Scientist: What is the target?

Colleague: The mini-circle protein from Actinomycetes, possibly just one domain of it. The site combines helical surface, rich in aromatic side chains, with loops carrying several charged ones.

Scientist: Here is the target sequence: MSESTPPWEPPKHGTDTEQVLASIERMRATFRWKADGLDAPALAHRVGASALTLGGLLKHLAIVEDHYFTNLFAGEGYPAVWGELGHDESEDWEFRTAATDSPEVLYDLYDEAVERSRSAIAKVLVAGDLDQRVDMGRPEWQPSLRAVLCGLIEEYGRHTGHADLIREDIDGRVGEDPPSHWRTRIFPAA

Our starting binder is a 63-residue minibinder: MRFDVDYEGMTEEEARRAFFKYMRNRSRDDDNDELNRVLSDFGRRFGVDEDDLMYDYMRRRLR

What are the answers based on?

Colleague: Every structure and binding effect here is a computational prediction, with no experimental measurement behind it. Substituted residues are always the binder's, and the partners they touch are the target's. Each candidate is compared with the template, the best design so far.

Scientist: Take Arg24 to Leu, Arg28 to Asp and Glu50 to Tyr. Arg24 lies against Tyr78 and salt-bridges Glu89, Arg28 hydrogen-bonds to the Phe73 backbone, and Glu50 pairs with Arg138. Would the candidate bind better or worse?

Colleague: Much worse, the prediction says, with no reliable placement on the target. Aspartate cannot donate arginine's hydrogen bonds and tyrosine lacks glutamate's charge, so either could contribute. The template stays.

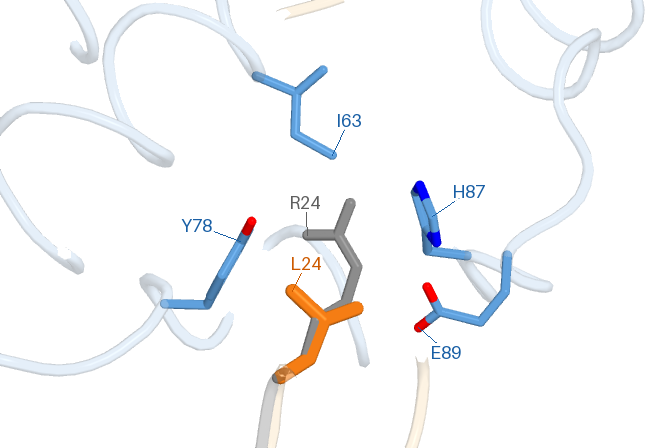
Arg24 to Leu, overlaid on the template's pose near Tyr78, His87 and Glu89, with the old side chain gray, the new one orange and target residues blue. Dashes in these pictures mark polar contacts in a single prediction; a bond that most other predictions lack is treated as absent in the text.

Scientist: In the first helix, Arg17 touches Glu89 and Ser90, and Met23 touches Met136. Do Arg17 to Lys and Met23 to Ala cost us any binding?

Colleague: Yes, predicted binding drops, and the pose becomes uncertain. Lysine keeps the charge, while alanine gives up most of a hydrophobic side chain, so I suspect lost packing against Met136.

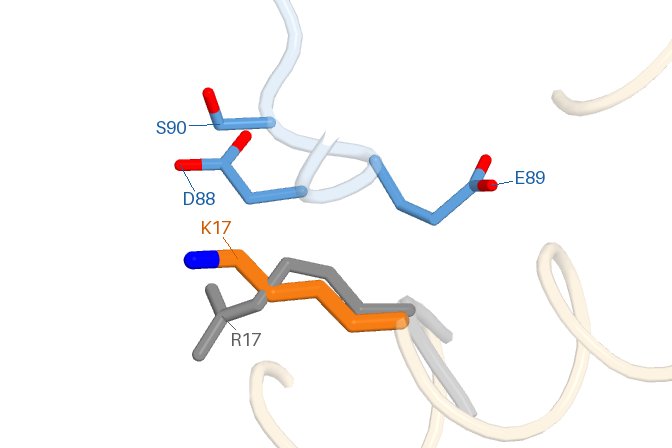
Arg17 to Lys beside the target's Asp88, Glu89 and Ser90.

Scientist: Could Met23 to Phe, Leu35 to Ser and Asn36 to Lys boost affinity? Besides Met23's contact, Leu35 and Asn36 in the second helix just graze Met136 and Arg138, respectively.

Colleague: No, they likely reduce it, and no dependable pose emerges. Serine may weaken hydrophobic packing, and lysine may repel Arg138. Neither replacement of Met23 has been part of a gain, though neither comes alone.

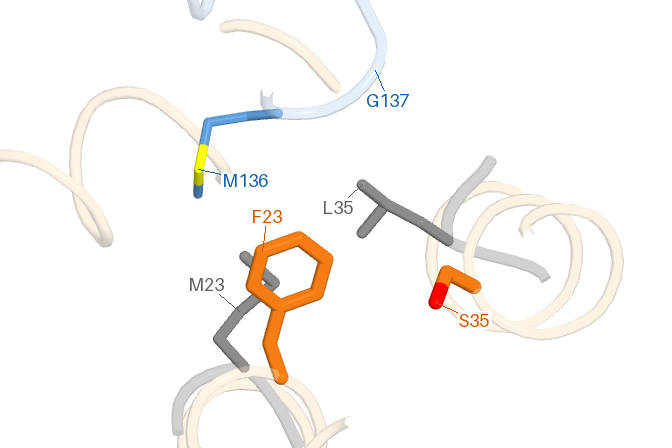
Met23 to Phe and Leu35 to Ser near the target's Met136 and Gly137.

Scientist: What about Arg17 to Met, Arg24 to Lys and Asn36 to Lys? Both arginines touch Glu89, and Asn36 skirts Arg138. Better or worse?

Colleague: Far worse, apparently, with no trustworthy model of the complex. Methionine removes a positive charge near an acidic loop, and Lys36 again adds one near Arg138, but their effects can't be separated.

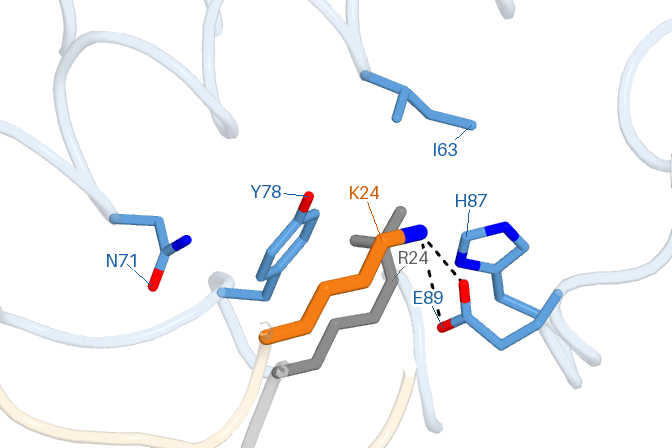
Arg24 to Lys among the target's Tyr78, His87 and Glu89.

Scientist: Do we lose anything with Arg24 to Ala, Leu35 to Phe and Tyr57 to Trp? Arg24 has its Tyr78 and Glu89 contacts, Leu35 brushes Met136, and Tyr57, in the third helix, rests on His67.

Colleague: No, predicted binding gains greatly, and this becomes the template. Ala24 sits against Tyr78, with a hydrogen bond between their backbones. Phe35 meets Trp141, and Trp57 spans His67 and Tyr78 while hydrogen-bonding to His67 through backbone. The binder's Arg28 also gains a salt bridge to Asp135, and its Arg60 engages Glu89. Perhaps the small alanine allows a closer approach while the larger rings fill space. Arg24's salt bridge appears dispensable in this combination.

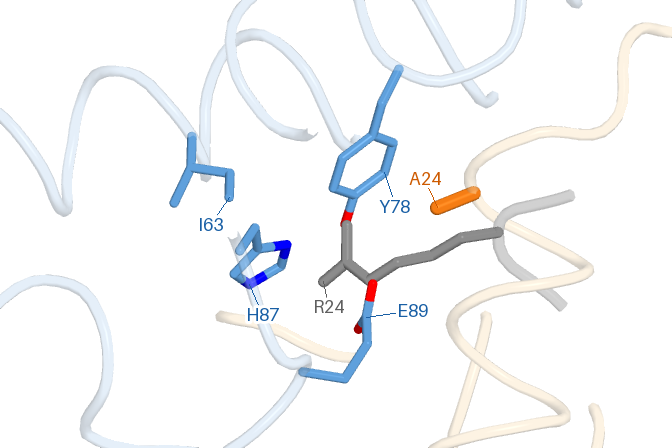
Arg24 to Ala beside the target's Tyr78, His87 and Glu89.

Scientist: Could Asp51 to Glu, Arg60 to Leu and Leu62 to Val raise affinity? Asp51 pairs with Arg138 and hydrogen-bonds to Trp141, Arg60 holds Glu89 by salt bridge and backbone, and Leu62 touches Tyr68 and Glu155.

Colleague: No, it likely falls sharply, and the binder finds no convincing position. Leucine can make neither of Arg60's polar interactions, valine has less reach, and glutamate may misplace the carboxylate.

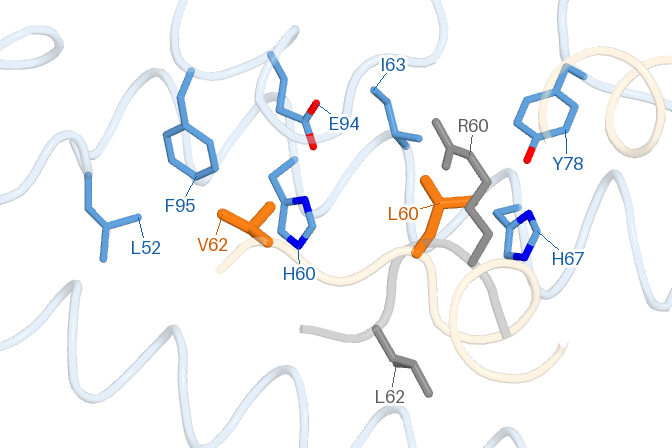
Arg60 to Leu and Leu62 to Val, with target residues including His60, His67 and Tyr78.

Scientist: Consider Arg28 to Glu, Met58 to Leu and Arg63 to Tyr. Arg28 bonds to the backbone from Phe73 to Gly75 and to Asp135. Met58 touches Leu72, Val134 and Pro143, and the terminal Arg63 pairs with Glu91. Better or worse?

Colleague: Much worse in the prediction. Glu28 only leans on Gly75. Leu58 contacts Leu72, Trp141 and Pro143, while Tyr63 moves to Leu52 and His159, giving up Glu91. The lost arginine interactions plausibly outweigh the new packing, since acid at 28 again cannot donate to backbone carbonyls.

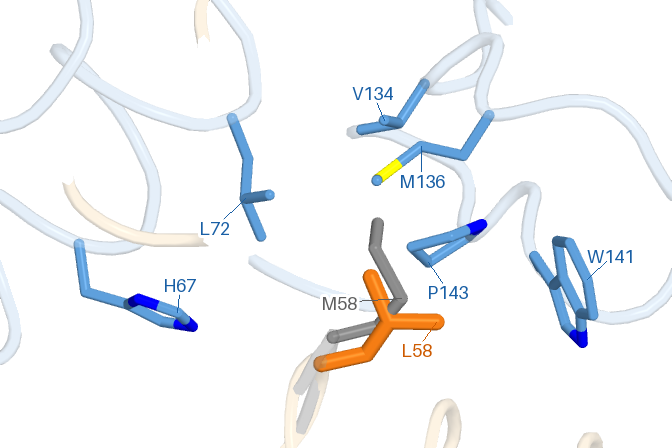
Met58 to Leu among the target's Leu72, Val134, Trp141 and Pro143.

Scientist: Is there a cost to Arg60 to Tyr and Arg61 to Thr? Arg60 grips Glu89, while Arg61 lies along Ile63, Val64 and His67 and salt-bridges Glu94.

Colleague: Yes, a large predicted loss, with the pose unresolved. Both charge pairs are forfeited, and tyrosine is probably a poor substitute at Glu89.

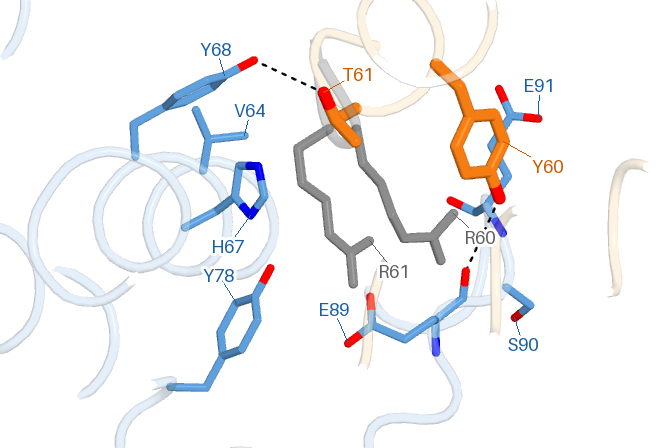
Arg60 to Tyr and Arg61 to Thr near the target's Val64, His67 and Glu89.

Scientist: Might Arg17 to Gly, Phe35 to Leu and Arg60 to Ile strengthen binding? The arginines contact Glu89, and Phe35 contacts Trp141.

Colleague: No, it likely weakens greatly, and no placement is credible. Glycine can destabilize a helix, leucine removes the aromatic pairing, and isoleucine offers Glu89 no polar partner. Any of these might matter.

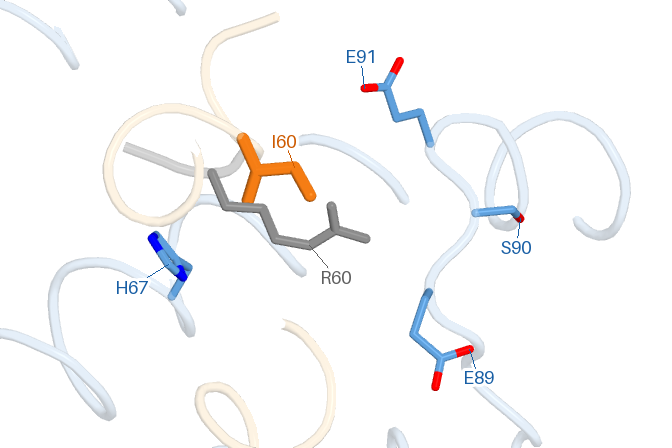
Arg60 to Ile near the target's His67, Glu89, Ser90 and Glu91.

Scientist: Then Glu50 to Asp, Arg60 to Lys and Leu62 to Lys, which currently meet Arg138, Glu89, and Tyr68 with Glu155, respectively. Better or worse?

Colleague: Far worse, apparently, again without a clear pose. Keeping the charges at 50 and 60 isn't enough here. Aspartate's shorter reach, lysine's lack of a guanidinium group, or a charge against Tyr68 could explain it.

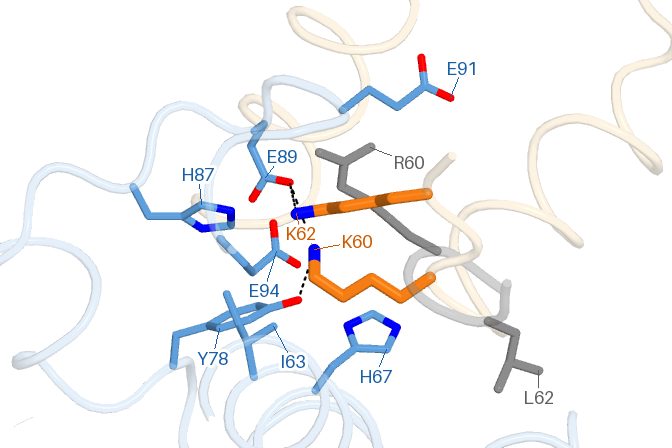
Arg60 to Lys and Leu62 to Lys, with target residues including His67, Glu89 and Glu94.

Scientist: Do Ser27 to Thr, Met58 to Ile and Arg61 to Pro cost us anything? Ser27, in a loop, touches Glu76. Met58 sits among Leu72, Val134 and Pro143, and Arg61 has Glu94 and the helix around Val64.

Colleague: No, predicted binding improves, and the template takes all three. Thr27 keeps Glu76. Ile58 contacts Trp141 and Pro143, with backbone hydrogen bonds to His67 and Tyr68, and Pro61 nestles against Val64, His67 and Tyr68. Compact nonpolar side chains may fit this surface well enough to offset losing the salt bridges to Glu94 and, from Arg28, to Asp135.

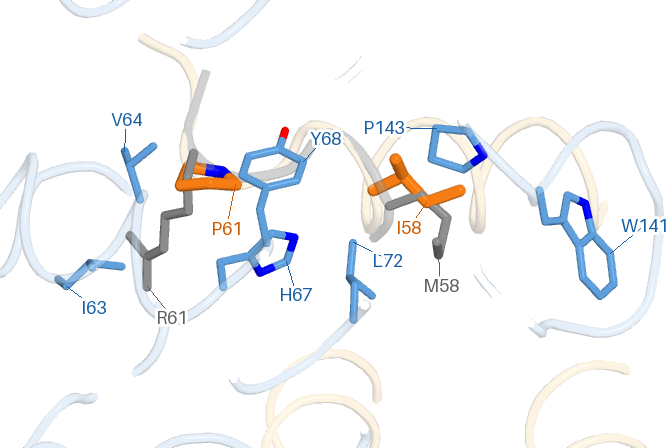
Arg61 to Pro and Met58 to Ile near the target's Val64, His67, Tyr68 and Trp141.

Scientist: Could Gly43 to Ala and Leu62 to Phe boost affinity? Gly43, in the second helix, has no consistent target contact, and Leu62 touches Tyr68 and Glu155.

Colleague: Yes, they likely do, and both join the template. Phe62 keeps those partners and reaches Gly151, where the absence of a side chain may leave room for a ring. Ala43 still makes no lasting contact but could steady its helix, so the credit can't be assigned.

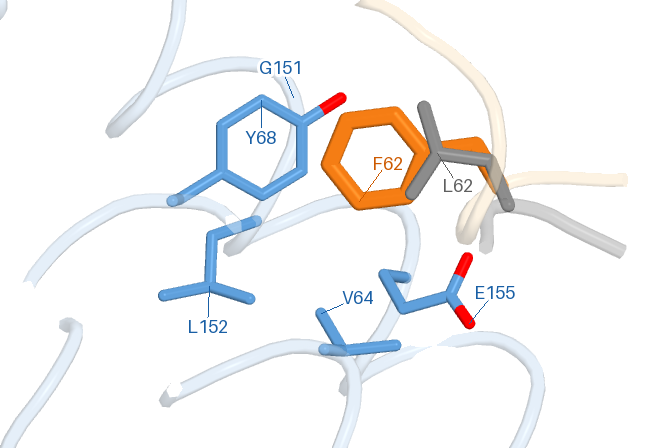
Leu62 to Phe near the target's Tyr68, Gly151 and Glu155.

Scientist: How about Phe20 to Leu, Lys21 to Asp and Glu50 to Arg? Phe20 and Lys21 rest on Glu89, and Glu50 pairs with Arg138. Better or worse?

Colleague: Much worse by prediction, leaving the pose in doubt. The charge reversals would put acid beside Glu89 and base beside Arg138, so repulsion is a reasonable guess.

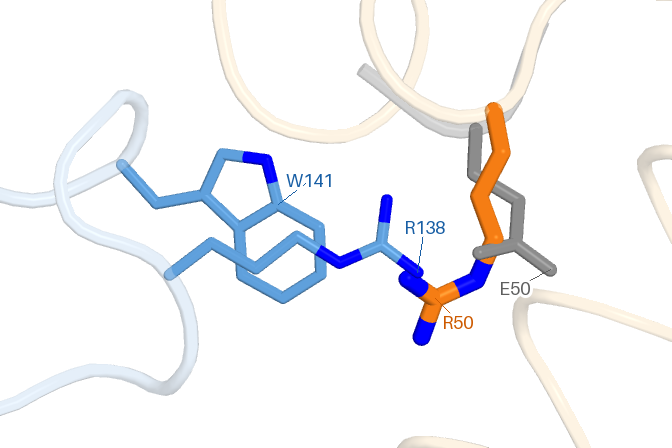
Glu50 to Arg, overlaid on the template's pose beside the target's Arg138 and Trp141.

Scientist: Is binding lost with Ala24 to Leu and Pro61 to Ser? Ala24 has its backbone bond to Tyr78, and Pro61 touches Val64 and His67 and bonds through backbone to His60.

Colleague: Yes, the predicted loss is large. Leu24 touches Tyr78, His87 and Glu89, but the backbone bond disappears, and the binder's Arg17 and Lys21 leave Glu89. Ser61 only skims Tyr68 and Glu155. Bulk at 24 may hold the helix away, while serine probably lacks proline's fit.

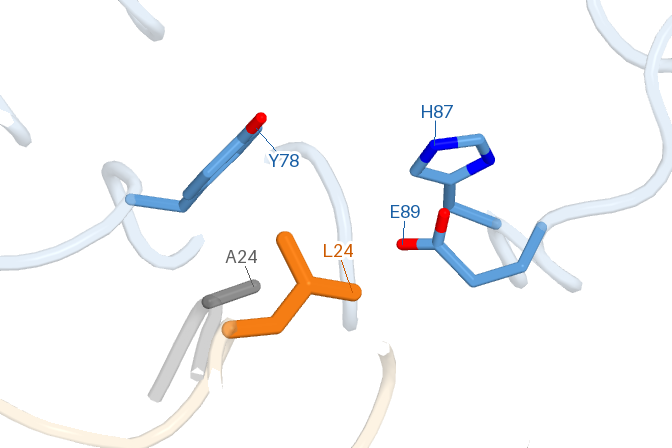
Ala24 to Leu against the target's Tyr78, His87 and Glu89.

Scientist: Could Glu50 to His, Asp51 to Glu and Arg59 to Ile improve affinity? Both acids pair with Arg138, Asp51 also bonds to Trp141, and Arg59 grazes Tyr68.

Colleague: No, they likely reduce it greatly. His50 scarcely reaches Arg138. Glu51 loses Arg138 and Trp141 yet stays near the like-charged Glu140, and Ile59 remains marginal. Dismantling that polar network is the probable cause.

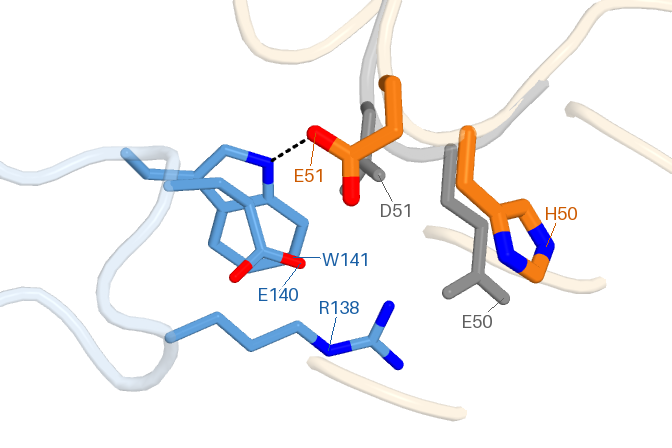
Asp51 to Glu and Glu50 to His near the target's Arg138, Glu140 and Trp141.

Scientist: Which design comes out best overall?

Colleague: The template carrying Ala24, Thr27, Phe35, Ala43, Trp57, Ile58, Pro61 and Phe62. It is predicted to bind far better than the start, with a confidently modelled interface.

Its sequence is: MRFDVDYEGMTEEEARRAFFKYMANRTRDDDNDEFNRVLSDFARRFGVDEDDLMYDWIRRPFR

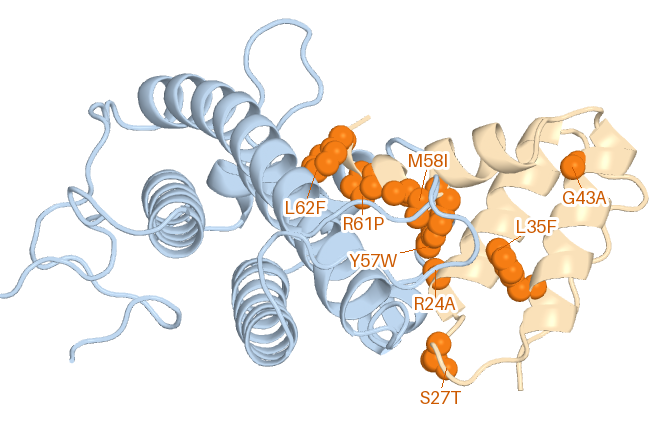
The final complex, target pale blue and binder pale orange, with side chains that differ from the start as orange spheres.

Scientist: So what does this target want from a binder?

Colleague: The predictions favor nonpolar packing flanked by well-placed charges, though grouped substitutions leave each position's share uncertain. On the binder, that means aromatics at 35 for Trp141, at 57 for His67 and Tyr78, and at 62 for Tyr68 and Gly151. Isoleucine at 58 and proline at 61 suit the neighboring surface, and a small residue at 24 seems to let the backbone meet Tyr78.

They also favor keeping Arg28 for the backbone around Phe73, Arg60 for Glu89, and Glu50 with Asp51 for Arg138. Avoid bulk at 24, acid at 21 or 28, and a smaller or charged residue at 62. Even swaps that preserve charge at 50, 51 or 60 appear only in candidates predicted to bind far worse.